# Designing a minibinder against the helicase BlpT

The target is BlpT, a helicase from Enterococcus, and the sequence used here may be a single domain of it. Its binding site combines helical surface with two loops, one in the middle of the chain and one at the C-terminus.

Target sequence: MSEMKLGIRYLEELQKAFSHRLLQTSDEIKFAESLKDCLKQVKQQEKVDNRYYISFERFYQQASLLIGLSTLQLSDEEKQDWLAFRKWHEEVVKPNLHLYGPVII

Starting minibinder, 82 residues: MKNKIDRKKLIQIFQQAAKKLKKIAKEIAKNEDDKERLDSIYDFFDSQAEQLEQAPENYHEFFLKQYLKFYPLLLKFWENRQ

Backbone model:
């Protein structure tokens, strides 16, 4: 159970680091909004189930596109938290994710 | 039911996209930041292929639309970075 919540800690640290930015570009705004929405959704959920993992998957896919598609460059602080989240996603989210339809991003 | 393209072909489309982006990355990535960005893109397309393993057939058109939406944009962005 505590392993299942590490993603929240990584994303909280990422949000803290990202909050130091003055958000000026649409990509920065989209990244911050997607992260905020993910944290709101996963913190509101009482149990770790498929809906919990879908919330992380939505952010993961949105963030992966923004990082890969745009000139958004993560700071060293942000990058460490993002890479920790990516590893956690690979080890925890992917094995437990069951999709009966697409993740909407 | 929409049967225009089967599950295996859709999975191959996403896997081929991930492979092509990694090939471009090897040609133009100059630092660890570029490699990390391209790994993230690879993971996105690989995740689409994994979702297709489980997705019902009525969602195949949605996955095709996602491919058509994002793959050309990613190619343009990375081919322009030099």

The binder meets the site mainly through its helices 2 and 3. Each mutant carries several binder replacements and is compared with the best design so far, so an outcome belongs to the whole set. Every structure and every statement about binding comes from computed predictions, and none from measurement.

## The central contacts of the binder

The first mutant combines E36→F, S47→A and F70→Y, and is predicted to be helpful. Glutamate 36 in helix 2 rests only on target L83, whereas phenylalanine also reaches I67, L74, K79 and W82. An aromatic ring plausibly suits this largely nonpolar patch better than a carboxylate. Binder A47 settles against target Q61, and binder Y70 adds target L69 to its contact with L65. All three replacements are carried forward.

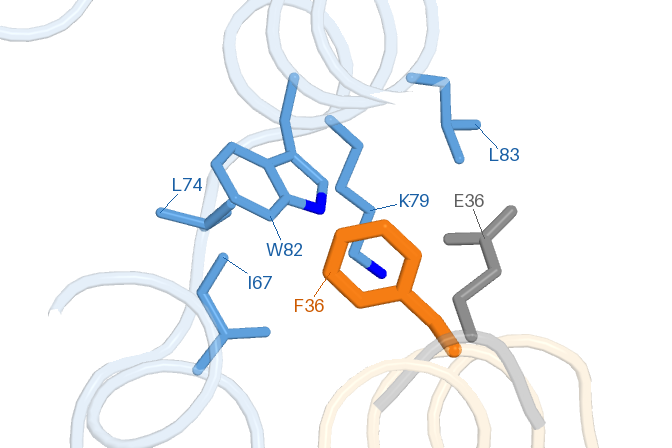
E36→F beside target I67, L74, K79, W82 and L83, with the old side chain gray, the new one orange and target residues blue. These views use one predicted model apiece and draw its polar contacts as dashes; the text counts only contacts that most of the models share.

Next come R37→K and D46→K, computed to be strongly favorable. Like arginine, lysine 37 hydrogen-bonds to the backbone of target I67, S70 and L72, and it also lies against I67. Its compact charged tip may fit the backbone carbonyls more neatly. Binder K46 sits near the like charge of target K94, which hardly explains a gain, but elsewhere binder Q51 acquires a hydrogen bond to target E57 and binder Y59 reaches target Y100. This becomes the best design so far.

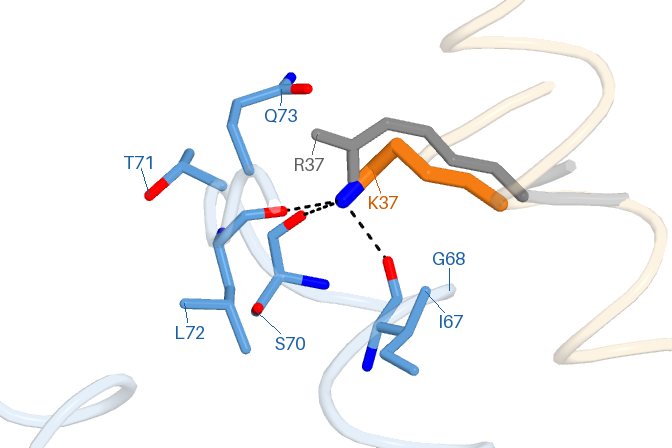
R37→K with target I67, G68, S70, T71, L72 and Q73.

## Helix 3 and the target's loops

The pair Y59→W and F77→L is predicted to be harmful. Tryptophan 59 keeps target G101 and P102 in the C-terminal loop but loses Y100. Leucine 77 keeps L69 in the middle loop but loses S70. Both new side chains remain hydrophobic, so shape may matter here as well as nonpolar character. Neither is kept.

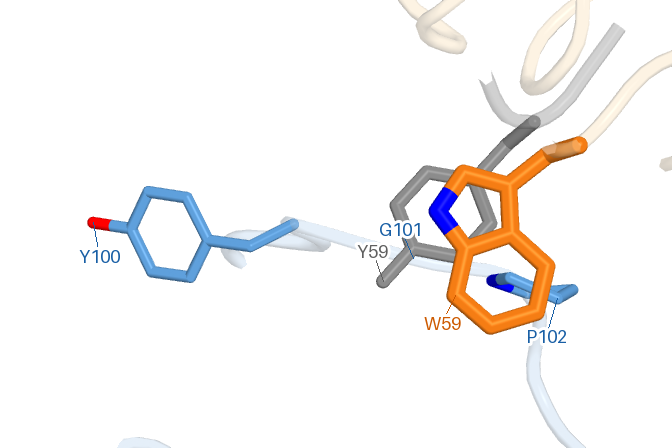
Y59→W against target Y100, G101 and P102.

With Y70→N and W78→F, the computed result is very unfavorable, and the mutant is dropped. Asparagine 70 still touches target L65, but offers a small polar amide to a leucine. Phenylalanine 78 lacks the indole NH that tryptophan donates to the backbone of target G68, and makes no lasting contact. Either change could account for the loss.

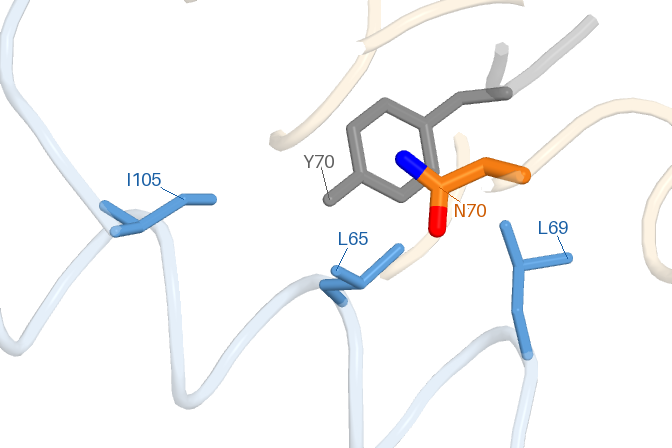
Y70→N near target L65, L69 and I105.

A mutant with F36→L, F44→Y and Y59→L is predicted to be harmful and is set aside. Leucine 36 retains target K79, W82 and L83 but no longer reaches I67 or L74. Tyrosine 44 stays on Q61 and L65 while losing I105, and leucine 59 touches only P102. The leucines appear to cover less of the target than the rings they replace.

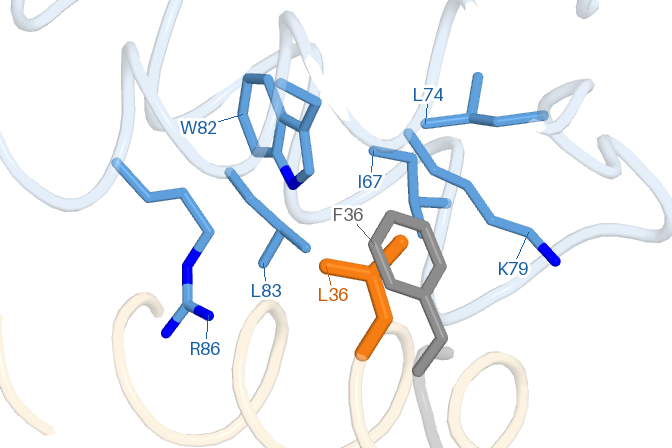
F36→L among target I67, L74, K79, W82, L83 and R86.

## Along helix 2

F44→Y returns with Q51→D and P56→K, and this set is predicted to be harmless, with no clear gain. Tyrosine 44 again loses target I105. Aspartate 51 gives up the hydrogen bond to target E57 and the contact with L99, and sits close to E57's negative charge, though it bonds to Q61. In the binder's loop, K56 keeps proline's contact with target Y100 and adds a backbone-to-backbone hydrogen bond. Gains and losses may cancel, and the best design so far stays unchanged.

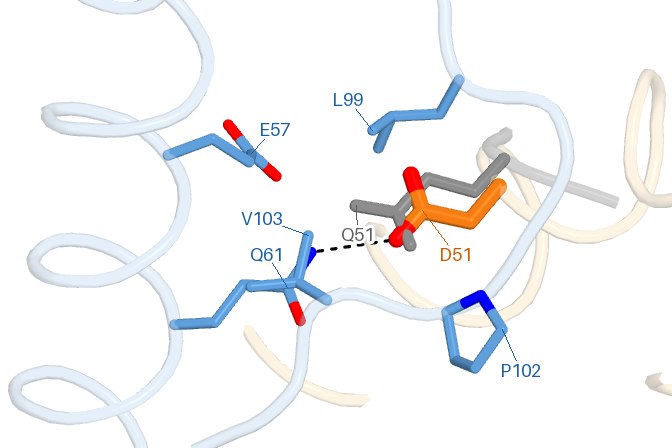
Q51→D with target E57, Q61, L99, P102 and V103.

Combining K37→T with F77→V is computed to be highly unfavorable. Threonine 37 merely rests on target G68, apparently too short to reach lysine's backbone partners. Valine 77 only grazes target L69, where phenylalanine covers L69 and S70. Both replacements weaken the modelled hold on the middle loop, and both are discarded.

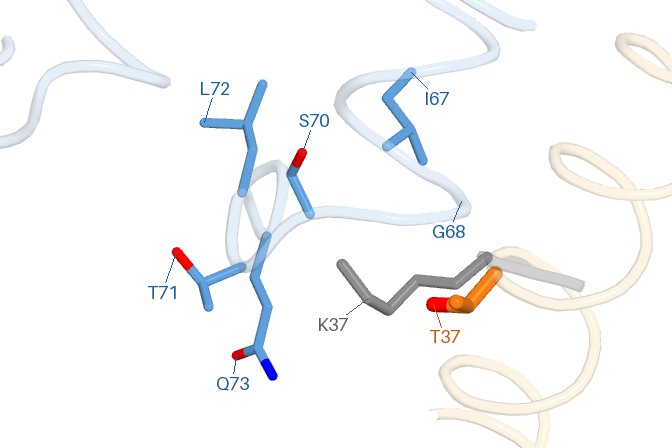
K37→T beside target I67, G68 and S70 through Q73.

The set K37→T, F44→T and Q51→N is predicted to be very harmful and is not kept. The model cannot place this binder reliably, so there are no new contacts to read. Each replacement shortens a side chain that engages the target: K37 at the middle loop, F44 at Q61, L65 and I105, and Q51 at E57 and L99.

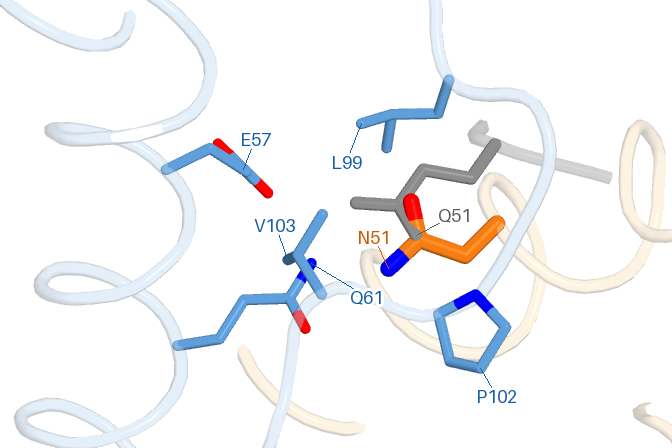
Q51→N, shown with target E57, Q61, L99, P102 and V103.

For K37→H, Q48→D and Y59→T, the computed outcome is also strongly unfavorable, and again the binding arrangement is too uncertain to interpret. The replacements put at risk the lysine's backbone bonds, the hydrogen bond from binder Q48 to target Q61, and the tyrosine's cover of the C-terminal loop. None is carried forward.

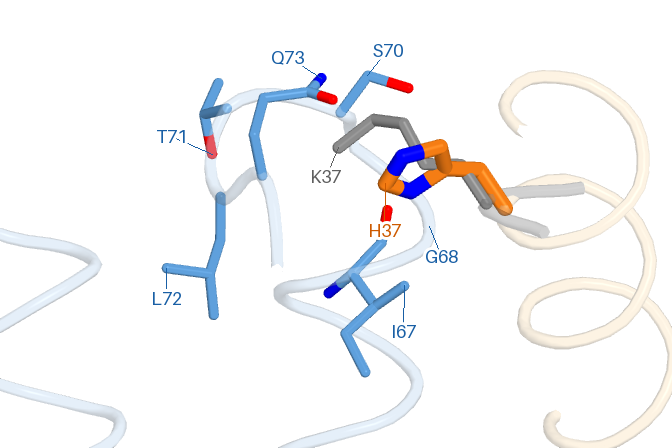
K37→H, shown with target I67, G68 and S70 through Q73.

## The two ends of the interface

Together, D33→E and F63→Y are predicted to be helpful. Glutamate 33 preserves aspartate's salt bridge with target K79, and its longer chain also leans on Q73. In helix 3, tyrosine 63 keeps target P102 and adds G101. Each replacement seems to extend an existing contact without giving up its chemistry. This mutant is now the best design so far.

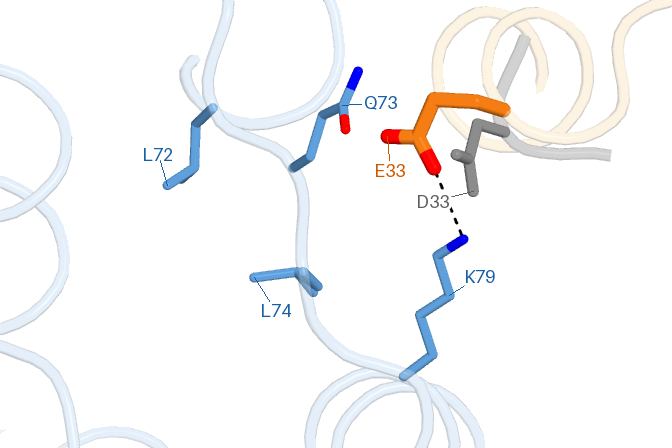
D33→E beside target L72, Q73, L74 and K79.

Y59→E with L74→N is computed to be very unfavorable and is dropped. Glutamate 59 touches target P102 in place of Y100 and G101, and binder P56 also loses Y100. A carboxylate is probably a poor substitute for a ring lying along this loop. Asparagine 74 in the binder makes fuller contact with target L69 than leucine does, but brings a polar group to a nonpolar partner.

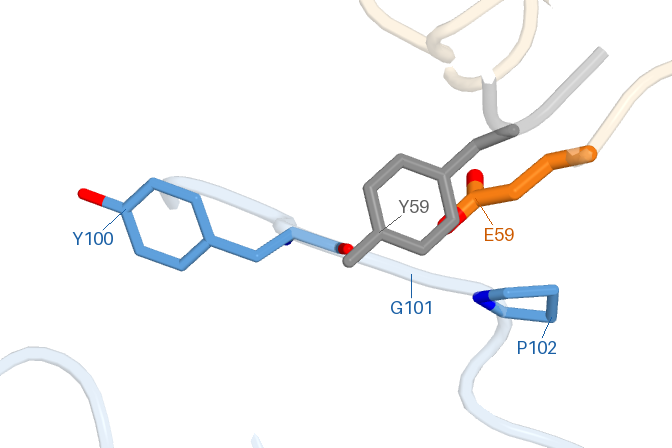
Y59→E near target Y100, G101 and P102.

The replacements I24→Q, A25→K and Q51→H are predicted to be harmful, so none is kept. Histidine 51 retains target E57 and L99 and adds a hydrogen bond to Q61, which does not explain a loss. Positions 24 and 25 in binder helix 1 have no regular target contact before or after. They may disturb the binder's own packing, and binder F77 does come away from target L69 and S70.

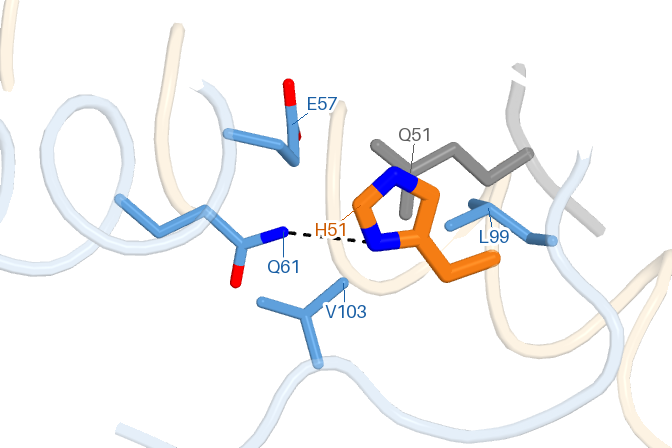
Q51→H with target E57, Q61, L99 and V103.

## Helix 2 and its surroundings

A mutant carrying L38→F and D39→Q is computed to be strongly unfavorable and is discarded. Neither original residue holds the target, and of the new ones only glutamine 39 does, touching R86. The local contacts leave the result unexplained. A bulkier residue 38 might shift the binder's helices, which would fit binder Y59 and Y63 losing target Y100 and G101, respectively.

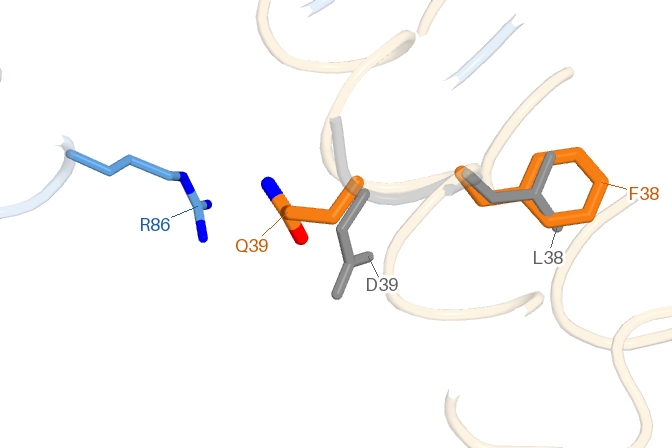
D39→Q and L38→F, with target R86.

Pairing Q48→D with L73→K is predicted to be very harmful. The shorter aspartate 48 loses glutamine's hydrogen bond to target Q61 and scarcely reaches it. Binder position 73 only brushes target L69 with either side chain. A new salt bridge between binder D39 and target R86 does not make up the loss, and the mutant is set aside.

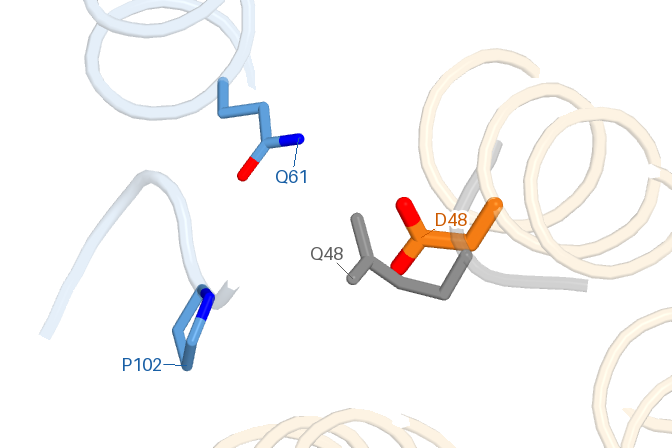
Q48→D near target Q61 and P102.

E33→L and L73→I give a computed result that is highly unfavorable, and neither is kept. Leucine 33 still lies on target Q73 but has no charge to pair with K79. Isoleucine 73, like leucine, hardly meets target L69, while binder F77 loses L69 and S70. The missing salt bridge is a plausible cause, as is altered packing around helix 3.

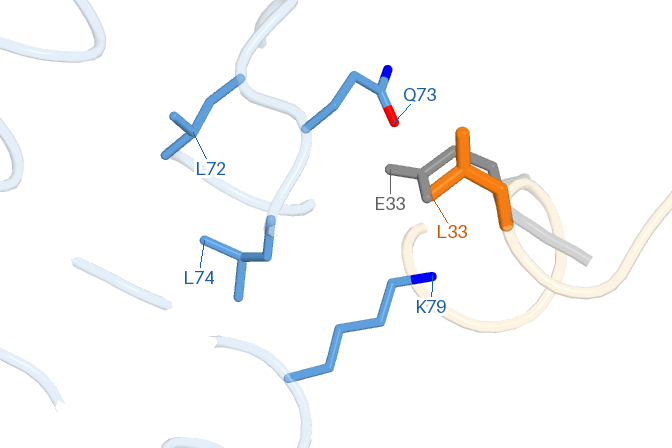
E33→L beside target L72, Q73, L74 and K79.

The combination of K37→Y and D43→N is predicted to be severely harmful and is dropped. Tyrosine 37 finds contacts with target I67, Q73 and K79 and a hydrogen bond to the L74 backbone, but abandons lysine's bonds to I67, S70 and L72. Neutral asparagine 43 loses the salt bridge with target R86. The new contacts appear to be a poor exchange for those made by the charged side chains.

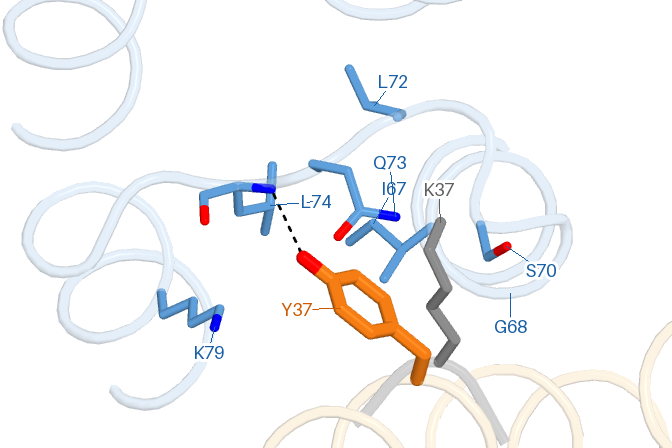
K37→Y among target I67, G68, S70, L72, Q73, L74 and K79.

With S40→A and Q48→A, the mutant is computed to be very unfavorable and is not kept. Alanine 40 stays on target I67 but loses S64. Alanine 48 cannot hydrogen-bond to target Q61, and binder Q51 slips off target L99. As with aspartate at 48, losing the glutamine's bond accompanies a large predicted decline, though it is never the only change.

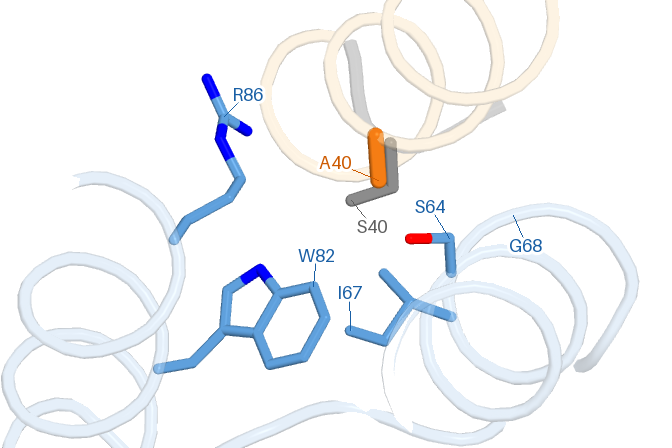
S40→A with target S64, I67, G68, W82 and R86.

## What this target wants from a binder

The best design overall carries D33→E, E36→F, R37→K, D46→K, S47→A, F63→Y and F70→Y. It is predicted to bind far better than the starting design, and its interface is modelled with confidence.

Final sequence: MKNKIDRKKLIQIFQQAAKKLKKIAKEIAKNEEDKFKLDSIYDFFKAQAEQLEQAPENYHEFYLKQYLKYYPLLLKFWENRQ

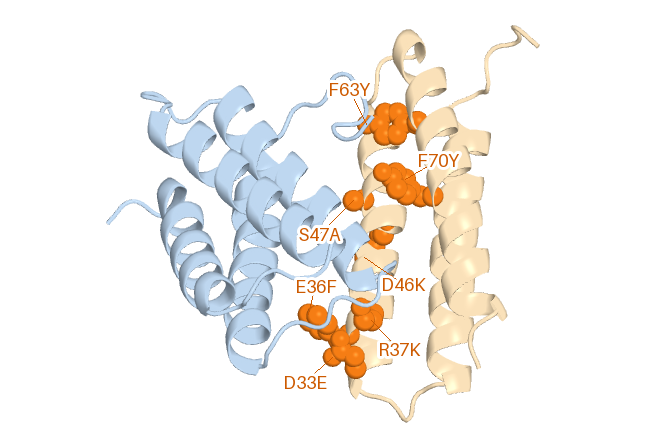
The whole final complex, with the target pale blue, the binder pale orange and side chains that differ from the start as orange spheres.

On binder helix 2, the predictions favor phenylalanine at 36 for the patch around target W82 and L83, and lysine at 37 for the backbone of target I67, S70 and L72. They favor acidic residues at 33 and 43, facing target K79 and R86, and glutamine at 48 to reach target Q61. Serine 40 and a ring at 44 sit against the target helix, and tyrosine appears tolerable at 44. Glutamine 51 bonds to target E57, although a mutant with aspartate there is predicted to fare about as well.

On binder helix 3, the predictions favor aromatic side chains: Y59 and Y63 along the C-terminal loop, Y70 on target L65, F77 on the middle loop, and W78 donating a hydrogen bond to the backbone of target G68.

Because the replacements come in groups, these preferences are inferences. The predictions argue against shrinking the rings, neutralizing the salt bridges, shortening Q48, or putting threonine, histidine or tyrosine at 37. They also favor leaving binder I24, L38 and L73 alone, since side chains that make little or no contact with the target may still hold the binding surface in shape.